The surface we are covering is a helical face of tubulin-specific chaperone A, with lysines and an arginine toward one end, several glutamates further along, and a cysteine and a tyrosine near the middle. Our binder is a minibinder of 63 residues. Every structure and outcome here comes from computation, and none from measurement.

Here is the target: MDPVLKQLKIKSGAVKRLQKEYVCYQLEEQKQKEKLEQMKQQGVDDYEIKKMTEFLEETQAVFPGCRTRLQDTLNEFTSWMNENGDNLAIKDTQEKTEAEDIIQQATQFLEQLNALN

And here is the starting binder: SDEVPGETPEERLERRTRLGVRYFPLMSRIVLEEAEEDPSMTREEALRLIEEAYEEMIRYIFQ

Backbone model:
């Protein structure tokens, strides 16, 4: 495999996985919120409510770091693509088309997250 | 920022360990799912990505 094509796959994969990671944390947060609400409706002991609330807050604390890593990795990959996207090893490949889709999706995802703030 | 006001080094280590252990299996699952979907991903590449995720967890815990 050509070194430039290999780097394209590695870098685009890293962006895609970081976005999936963020989505997984969102799903975990939602499950924890639903569990906490269920516990409150069932009249669960206040100490157990406190423990579940702390558990949820710990999950919420991972979002800023994950968002920063995704943004930084996307910026790095976008810059790499601007410098290398016309290289003969990649310019007419399906891998480049898929990488451009990955960039577009991660950009839109981060824009949606930024708009919520 | 990951900092908690008033947290001791021991409390930070315990908290970061809980978070790392909680979420490393999720990262491993993401890689394994990608390997199932992409025939071009070799076993060696999947293992390297999982090892990288583990190393990042370790750095986070002890940073």
């Amino acid at each position: 495999m050509d070194p430039v094509l290999k780097q394209l796959k590695i870098k685009s994969g890293a962006v895609k996985r970081l976005q999936k990671e963020y989505v997984c944390y969102q799903l975990e947060e939602q499950k924890q919120k639903e569990k906490l609400e269920q516990m409150k409706q069932q009249g669960v002991d206040d100490y157990e409510i406190k423990k579940m609330t702390e558990f949820l807050e710990e999950t919420q604390a991972v979002f800023p770091g994950c968002r920063t890593r995704l943004q930084d990795t996307l910026n790095e990959f976008t810059s790499w693509m601007n410098e290398n996207g016309d290289n003969l090893a990649i310019k007419d490949t399906q891998e480049k088309t898929e990488a451009e889709d990955i960039i577009q999706q991660a950009t839109q995802f981060l824009e949606q997250l930024n708009a919520l703030n | 920022s990951d900092e908690v006001p008033g947290e001791t080094p021991e409390e930070r280590l315990e908290r970061r360990t809980r978070l790392g252990v909680r979420y490393f299996p999720l990262m491993s699952r993401i890689v394994l799912e990608e390997a199932e979907e992409d025939p071009s991903m070799t076993r060696e590449e999947a293992l390297r990505l999982i090892e990288e995720a583990y190393e990042e967890m370790i750095r986070y815990i002890f940073q």

At the outset, the binder's first helix does most of the touching, from Arg18, paired with target Glu58, to Glu34, paired with target Arg17. Ser40 in the binder's loop hydrogen-bonds to target Lys9, and Leu49 in its second helix rests against target Arg17. Each design edits the current lead, the best binder so far.

We begin with Tyr23 to Arg, which comes out ahead in the prediction. The tyrosine lay against target Tyr25 and Glu28 and hydrogen-bonded to Thr59. The arginine instead forms a salt bridge with target Glu21, despite the like charge of target Arg69 nearby. The binder shifts, so that its Glu33 pairs with target Lys20 while its Arg22 lets go of target Glu58. The new hold on Glu21 plausibly drives the gain, and this becomes the current lead.

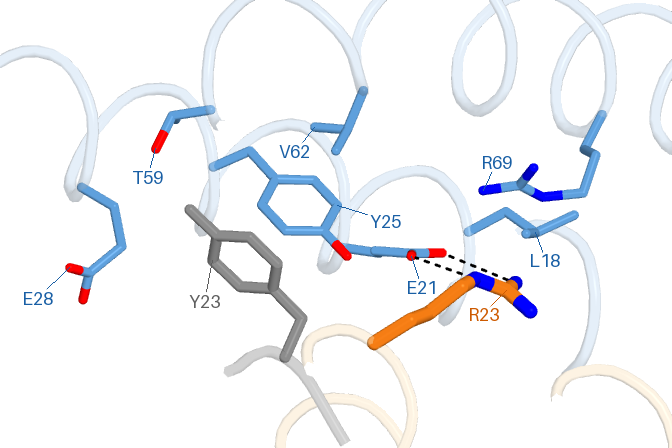
Tyr23 to Arg, with the old side chain gray, the new one orange, and target residues, including Glu21, Tyr25 and Arg69, blue. In every panel, a dashed line is a polar contact in that particular model; a bond that most other predictions lack is treated as absent in the text.

One turn along the helix, Met27 to Tyr ranks lower. Methionine packed against target Glu21, whereas tyrosine only grazes Glu21 and Arg17, and binder Leu26 loses touch with Glu21 too. A rigid ring may settle here less easily than a flexible chain, so methionine stays.

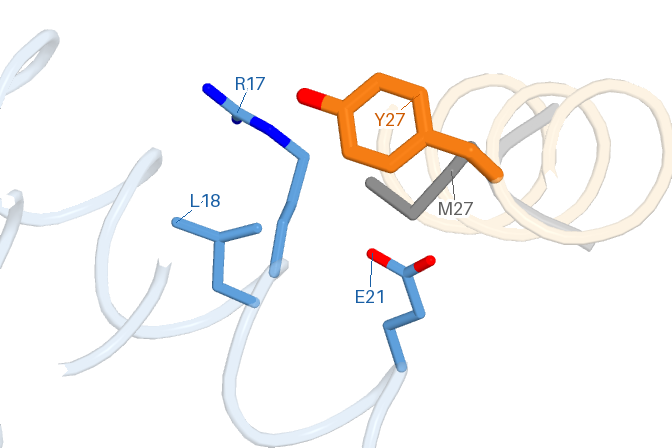
Met27 to Tyr, beside target Arg17, Leu18 and Glu21.

With Leu49 to Lys, in the second helix, the modelled interaction gets weaker. Where leucine leaned on target Arg17, we now have one positive charge beside another. Repulsion and lost packing are the likely costs, and we keep leucine.

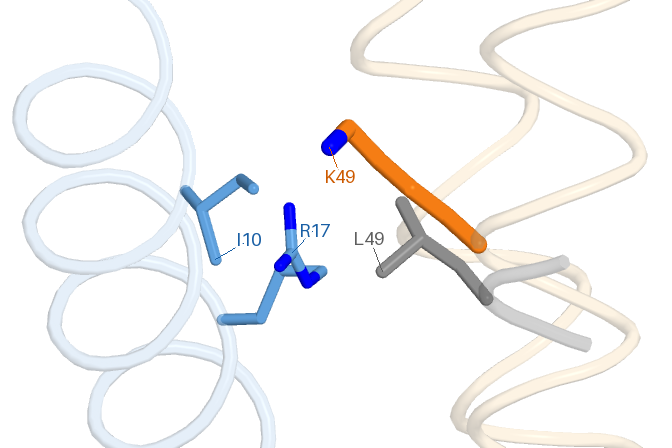
Leu49 to Lys, with target Ile10 and Arg17.

Back on the first helix, Arg22 to His is inferior by the score. Arginine reached target Thr59 for both packing and a hydrogen bond, while the shorter histidine lies against target Tyr25. In this setting, that exchange seems not to pay, and the current lead stands.

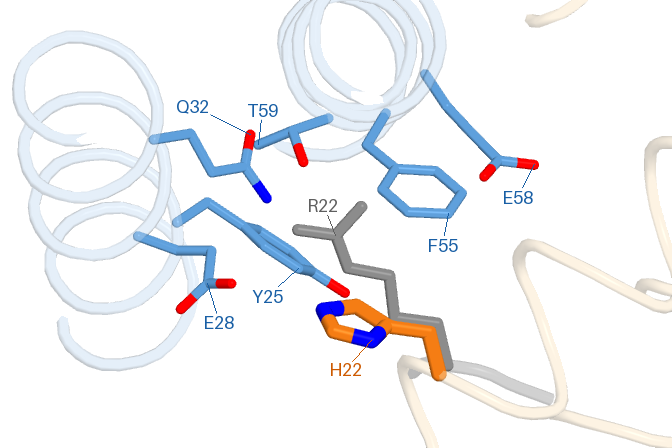
Arg22 to His, among target residues including Tyr25, Glu28 and Thr59.

Now take Arg18 to His, Arg22 to Asn, Leu26 to Met and Leu49 to Asp together. This design comes out far behind in the prediction. Asp49 does form a salt bridge with target Arg17, but His18 trades the bridge to target Glu58 for contact with Phe55, and Asn22 leaves target Thr59 and only brushes Glu28. Binder positions 23 and 26 both stop packing against target Glu21. We cannot single out a culprit, and none of these edits is kept.

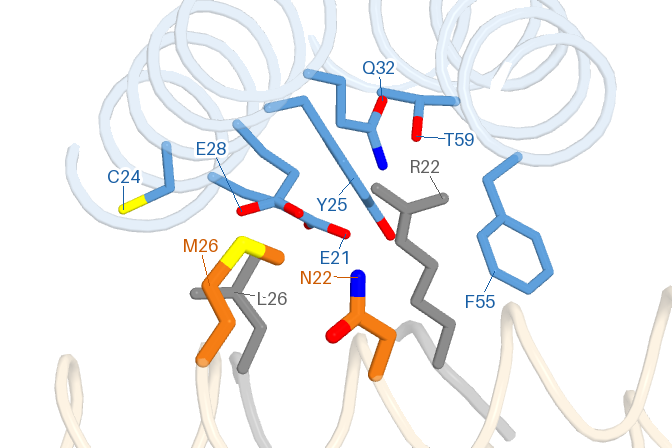
Leu26 to Met and Arg22 to Asn, near target Glu21, Cys24, Tyr25 and Glu28.

Ala53 to Phe, in the second helix, ranks higher. Neither side chain touches the target steadily, and binder Leu26 actually loses its contact with target Glu21, so the contacts don't explain the gain. Perhaps the ring improves packing within the binder. Phe53 joins the current lead.

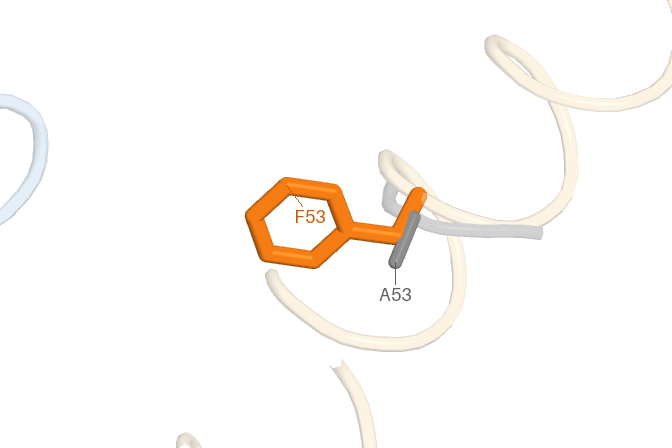
Ala53 to Phe, with no target residue close enough to draw.

Near the end of that helix, Phe62 to Leu leaves the ranking about level. Neither residue has a lasting target contact, and although binder Arg48 now approaches the like charge of target Lys6, no cost is evident. We stay with Phe62.

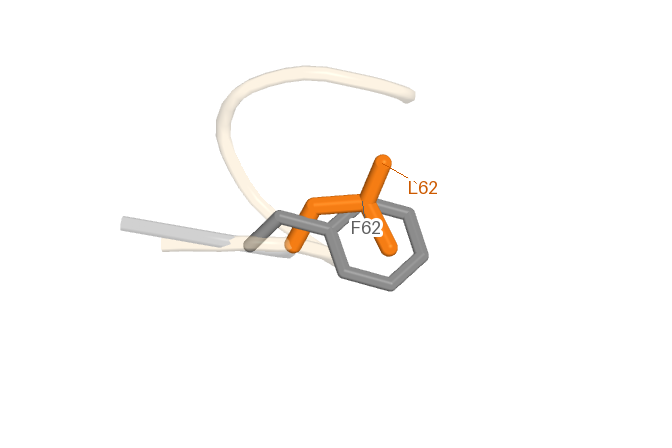
Phe62 to Leu, with no target residue near enough to appear.

The next design combines Leu13 to Arg, Leu19 to Arg, Arg22 to His and Glu51 to Arg, and the modelled interaction gets stronger. Leu19 only skimmed target Glu58 and Val62; Arg19 packs against Val62, a reminder that arginine has a long hydrocarbon stem. His22 hydrogen-bonds to target Glu28, replacing the arginine's salt bridge there and its hold on Thr59. Binder positions 13 and 51 make no steady contact, and binder Glu33 loses its bridge to target Lys20.

Added positive charge may suit this glutamate-rich face, but no single edit can claim the gain. Remember that His22 alone ranked lower earlier. All four edits pass into the current lead.

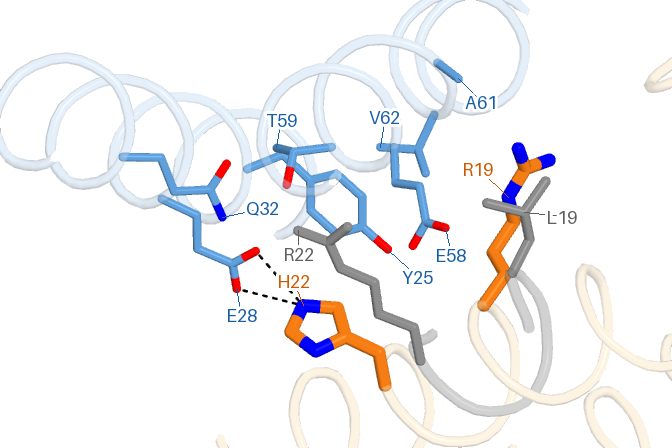
Arg22 to His and Leu19 to Arg, with target residues including Glu28, Thr59 and Val62.

We then try Arg19 to Tyr, Arg23 to Lys, Ser40 to Asp and Phe53 to Tyr, a combination far inferior by the score. The binder can no longer be placed reliably, so we have no new contacts to read. The old residues at 19, 23 and 40 held target Val62, Glu21 and Lys9, respectively. Any of the four edits could contribute, and we drop them all.

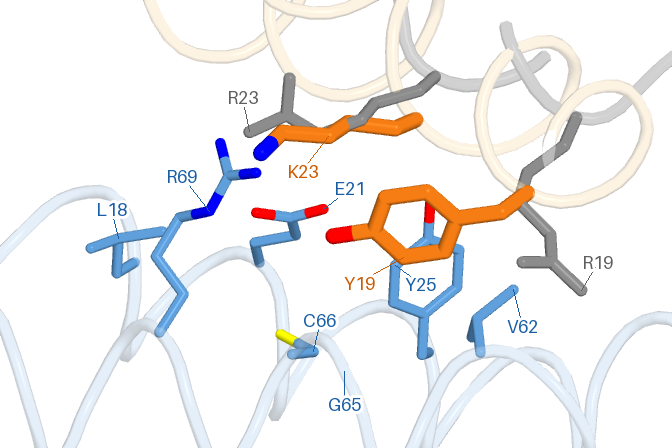
Arg23 to Lys and Arg19 to Tyr, with target residues including Glu21, Val62 and Arg69.

In the middle of the interface, Leu26 to Tyr ranks much lower. Like leucine, the tyrosine sits on target Cys24 and Tyr25, but it extends to Glu28, and binder His22 loses its hydrogen bond there. The larger, more polar ring may crowd a patch that leucine already fits, so Leu26 remains.

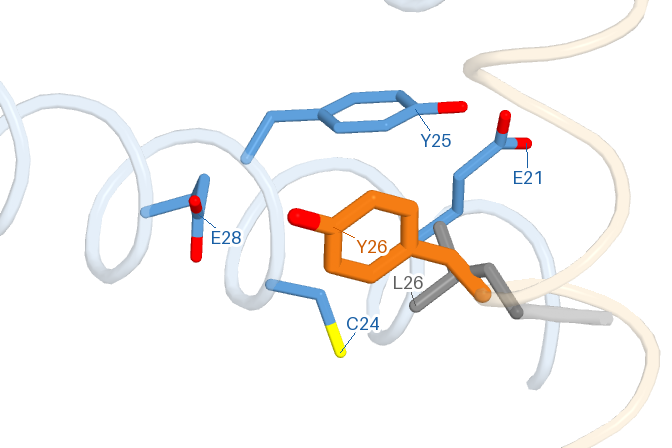
Leu26 to Tyr, against target Glu21, Cys24, Tyr25 and Glu28.

Arg19 to Ala makes the modelled interaction much weaker. Alanine hardly reaches target Val62, and the bond from binder His22 to target Glu28 disappears. Extra packing by binder Arg23 and Leu26 does not compensate. Arginine's reach, its charge or both appear to matter, and we retain it.

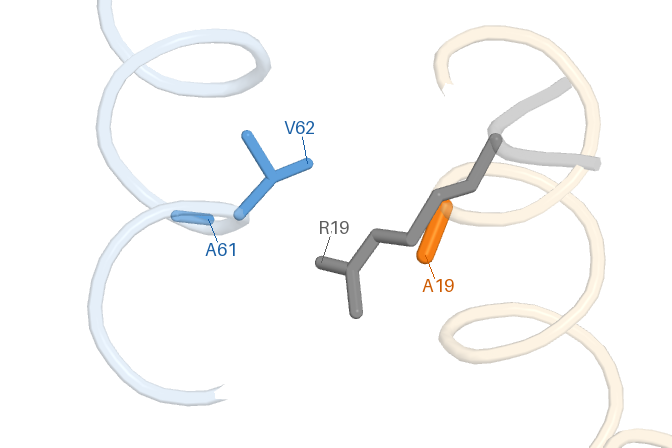
Arg19 to Ala, next to target Ala61 and Val62.

Made together, Arg19 to Asn, Ile30 to Leu, Met41 to Asp and Leu49 to Val fall far behind in the prediction. No dependable binding arrangement emerges. Previously, Arg19 covered target Val62, Ile30 nestled among target Arg17, Lys20 and Glu21, and Leu49 rested on Arg17, which the loop's Met41 just grazed. Disturbing both ends of the interface may be too much, though we cannot separate the effects. The current lead is unchanged.

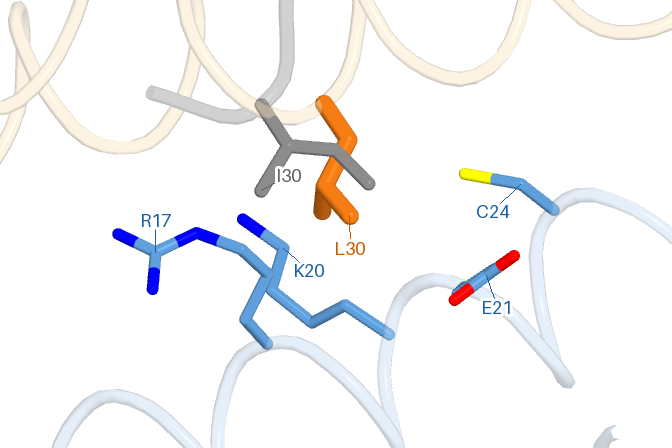
Ile30 to Leu, with target Arg17, Lys20, Glu21 and Cys24.

Along the first helix, we combine Arg18 to Leu, His22 to Phe, Leu26 to Met and Met27 to Val, and the design ranks far lower. Leu18 and Phe22 lose the polar links to target Glu58 and Glu28, Met26 spreads onto Glu28, and Val27 no longer reaches target Arg17. The binder shifts and finds other partners, its Arg16 pairing with target Glu57, but its Arg19 and Arg23 release target Val62 and Glu21. Losing those anchors is a plausible cause, and we set the whole group aside.

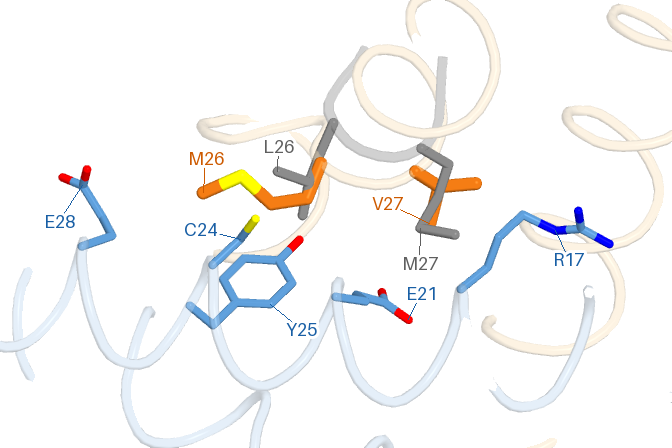
Leu26 to Met and Met27 to Val, near target Arg17, Glu21, Cys24, Tyr25 and Glu28.

His22 to Asn comes out about even in the prediction. The hydrogen bond to target Glu28 goes, and asparagine finds no steady partner, but binder Arg19 gains a salt bridge with target Glu58. One may offset the other. Histidine stays.

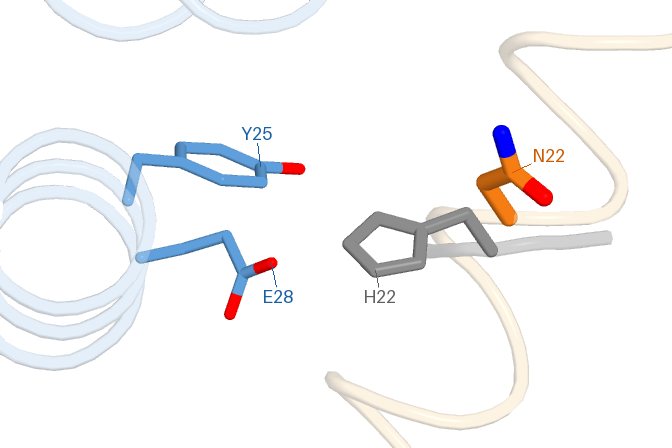
His22 to Asn, beside target Tyr25 and Glu28.

After Arg18 to His, the modelled interaction is essentially unchanged. The salt bridge to target Glu58 becomes a hydrogen bond, which apparently serves about as well. The current lead keeps its arginine.

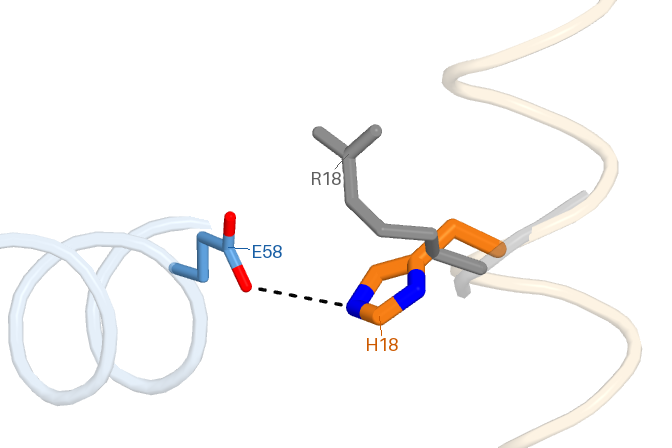
Arg18 to His, with target Glu58.

Phe53 to Trp is far inferior by the score. Phenylalanine had no steady target contact and tryptophan merely brushes target Glu21, which hardly explains so large a drop. Since phenylalanine outranked alanine, we might infer a space that takes one ring but not the bulkier indole. Phe53 is retained.

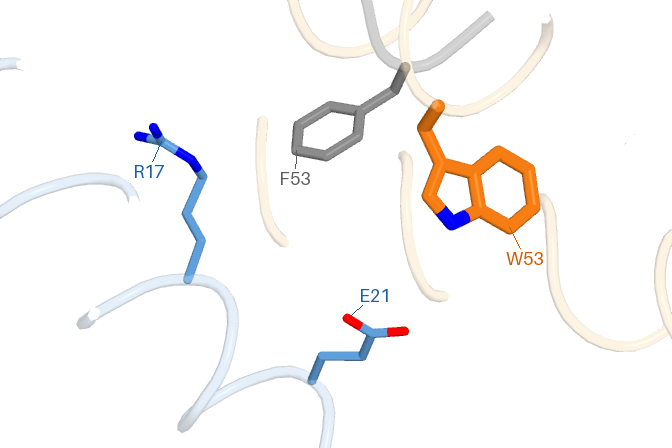
Phe53 to Trp, near target Arg17 and Glu21.

Arg23 to Lys, now on its own, comes out far behind in the prediction. Arginine both packed against target Glu21 and paired with its charge; with lysine, the binder has no trustworthy placement. Positive charge alone is evidently insufficient, and arginine's longer reach and flat, hydrogen-bonding head may be what counts. We keep Arg23.

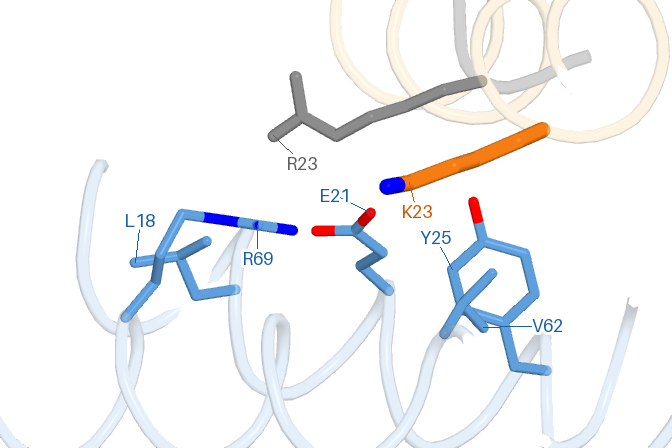
Arg23 to Lys, among target residues including Glu21, Tyr25 and Arg69.

With Arg18 to Gln, the design ranks about the same. Glutamine gives up the salt bridge to target Glu58 and makes no stable contact in its place. Taken with the histidine result, this suggests the bridge at this edge contributes little. The edit is not adopted.

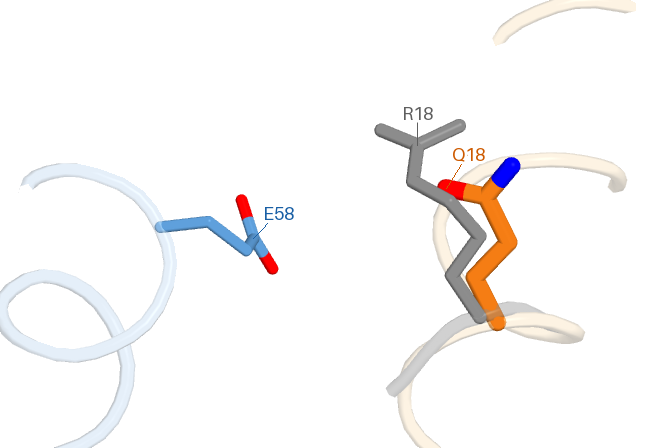
Arg18 to Gln, with target Glu58.

We also revisit Leu49 to Lys on the current lead, and the modelled interaction gets much weaker. Leucine lay against target Arg17, and this time the lysine design cannot be positioned with confidence. Repulsion from Arg17 would fit both attempts, though only the earlier one shows the charges side by side. Leucine stays.

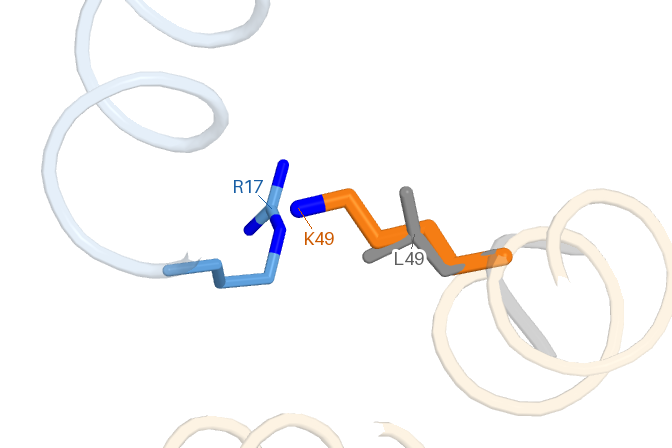
Leu49 to Lys, laid onto the earlier design's pose, beside target Arg17.

So the best design overall carries Tyr23 to Arg, Ala53 to Phe, and the group of Leu13 to Arg, Leu19 to Arg, Arg22 to His and Glu51 to Arg. It ranks far higher than the start, and its interface is predicted with confidence.

Here is its sequence: SDEVPGETPEERRERRTRRGVHRFPLMSRIVLEEAEEDPSMTREEALRLIREFYEEMIRYIFQ

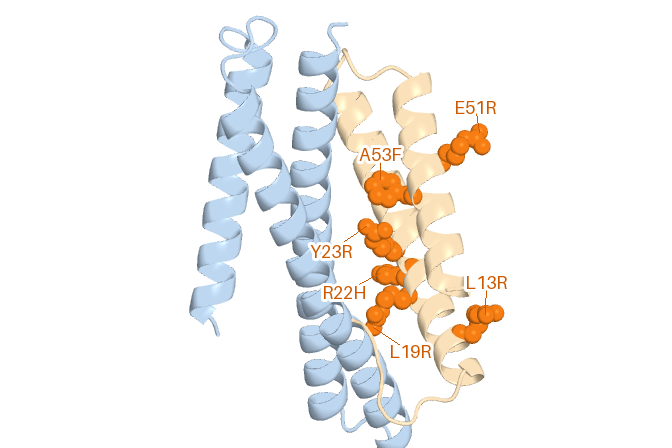
The whole final complex, with the target pale blue, the binder pale orange, and side chains that differ from the start as orange spheres.

What, then, does this target want from a binder? The predictions favor arginine at binder position 23, paired with target Glu21, and arginine at 19, lying against target Val62. They favor leucine at 26 over target Cys24 and Tyr25, with methionine at 27 and leucine at 49 providing nonpolar packing against target Arg17. Binder Ile30, Glu34 and Ser40 complete the interface, though none was tested alone. Away from steady contact, phenylalanine is preferred at 53, while 18 and 22 tolerate some polar substitutions.

The predictions argue against lysine at 23 or 49, alanine at 19, tyrosine at 26 or 27, and tryptophan at 53. The pattern they favor is a helix with arginines toward the target's acidic stretch and well-fitted aliphatic side chains along its middle, with no positive charge placed against target Arg17.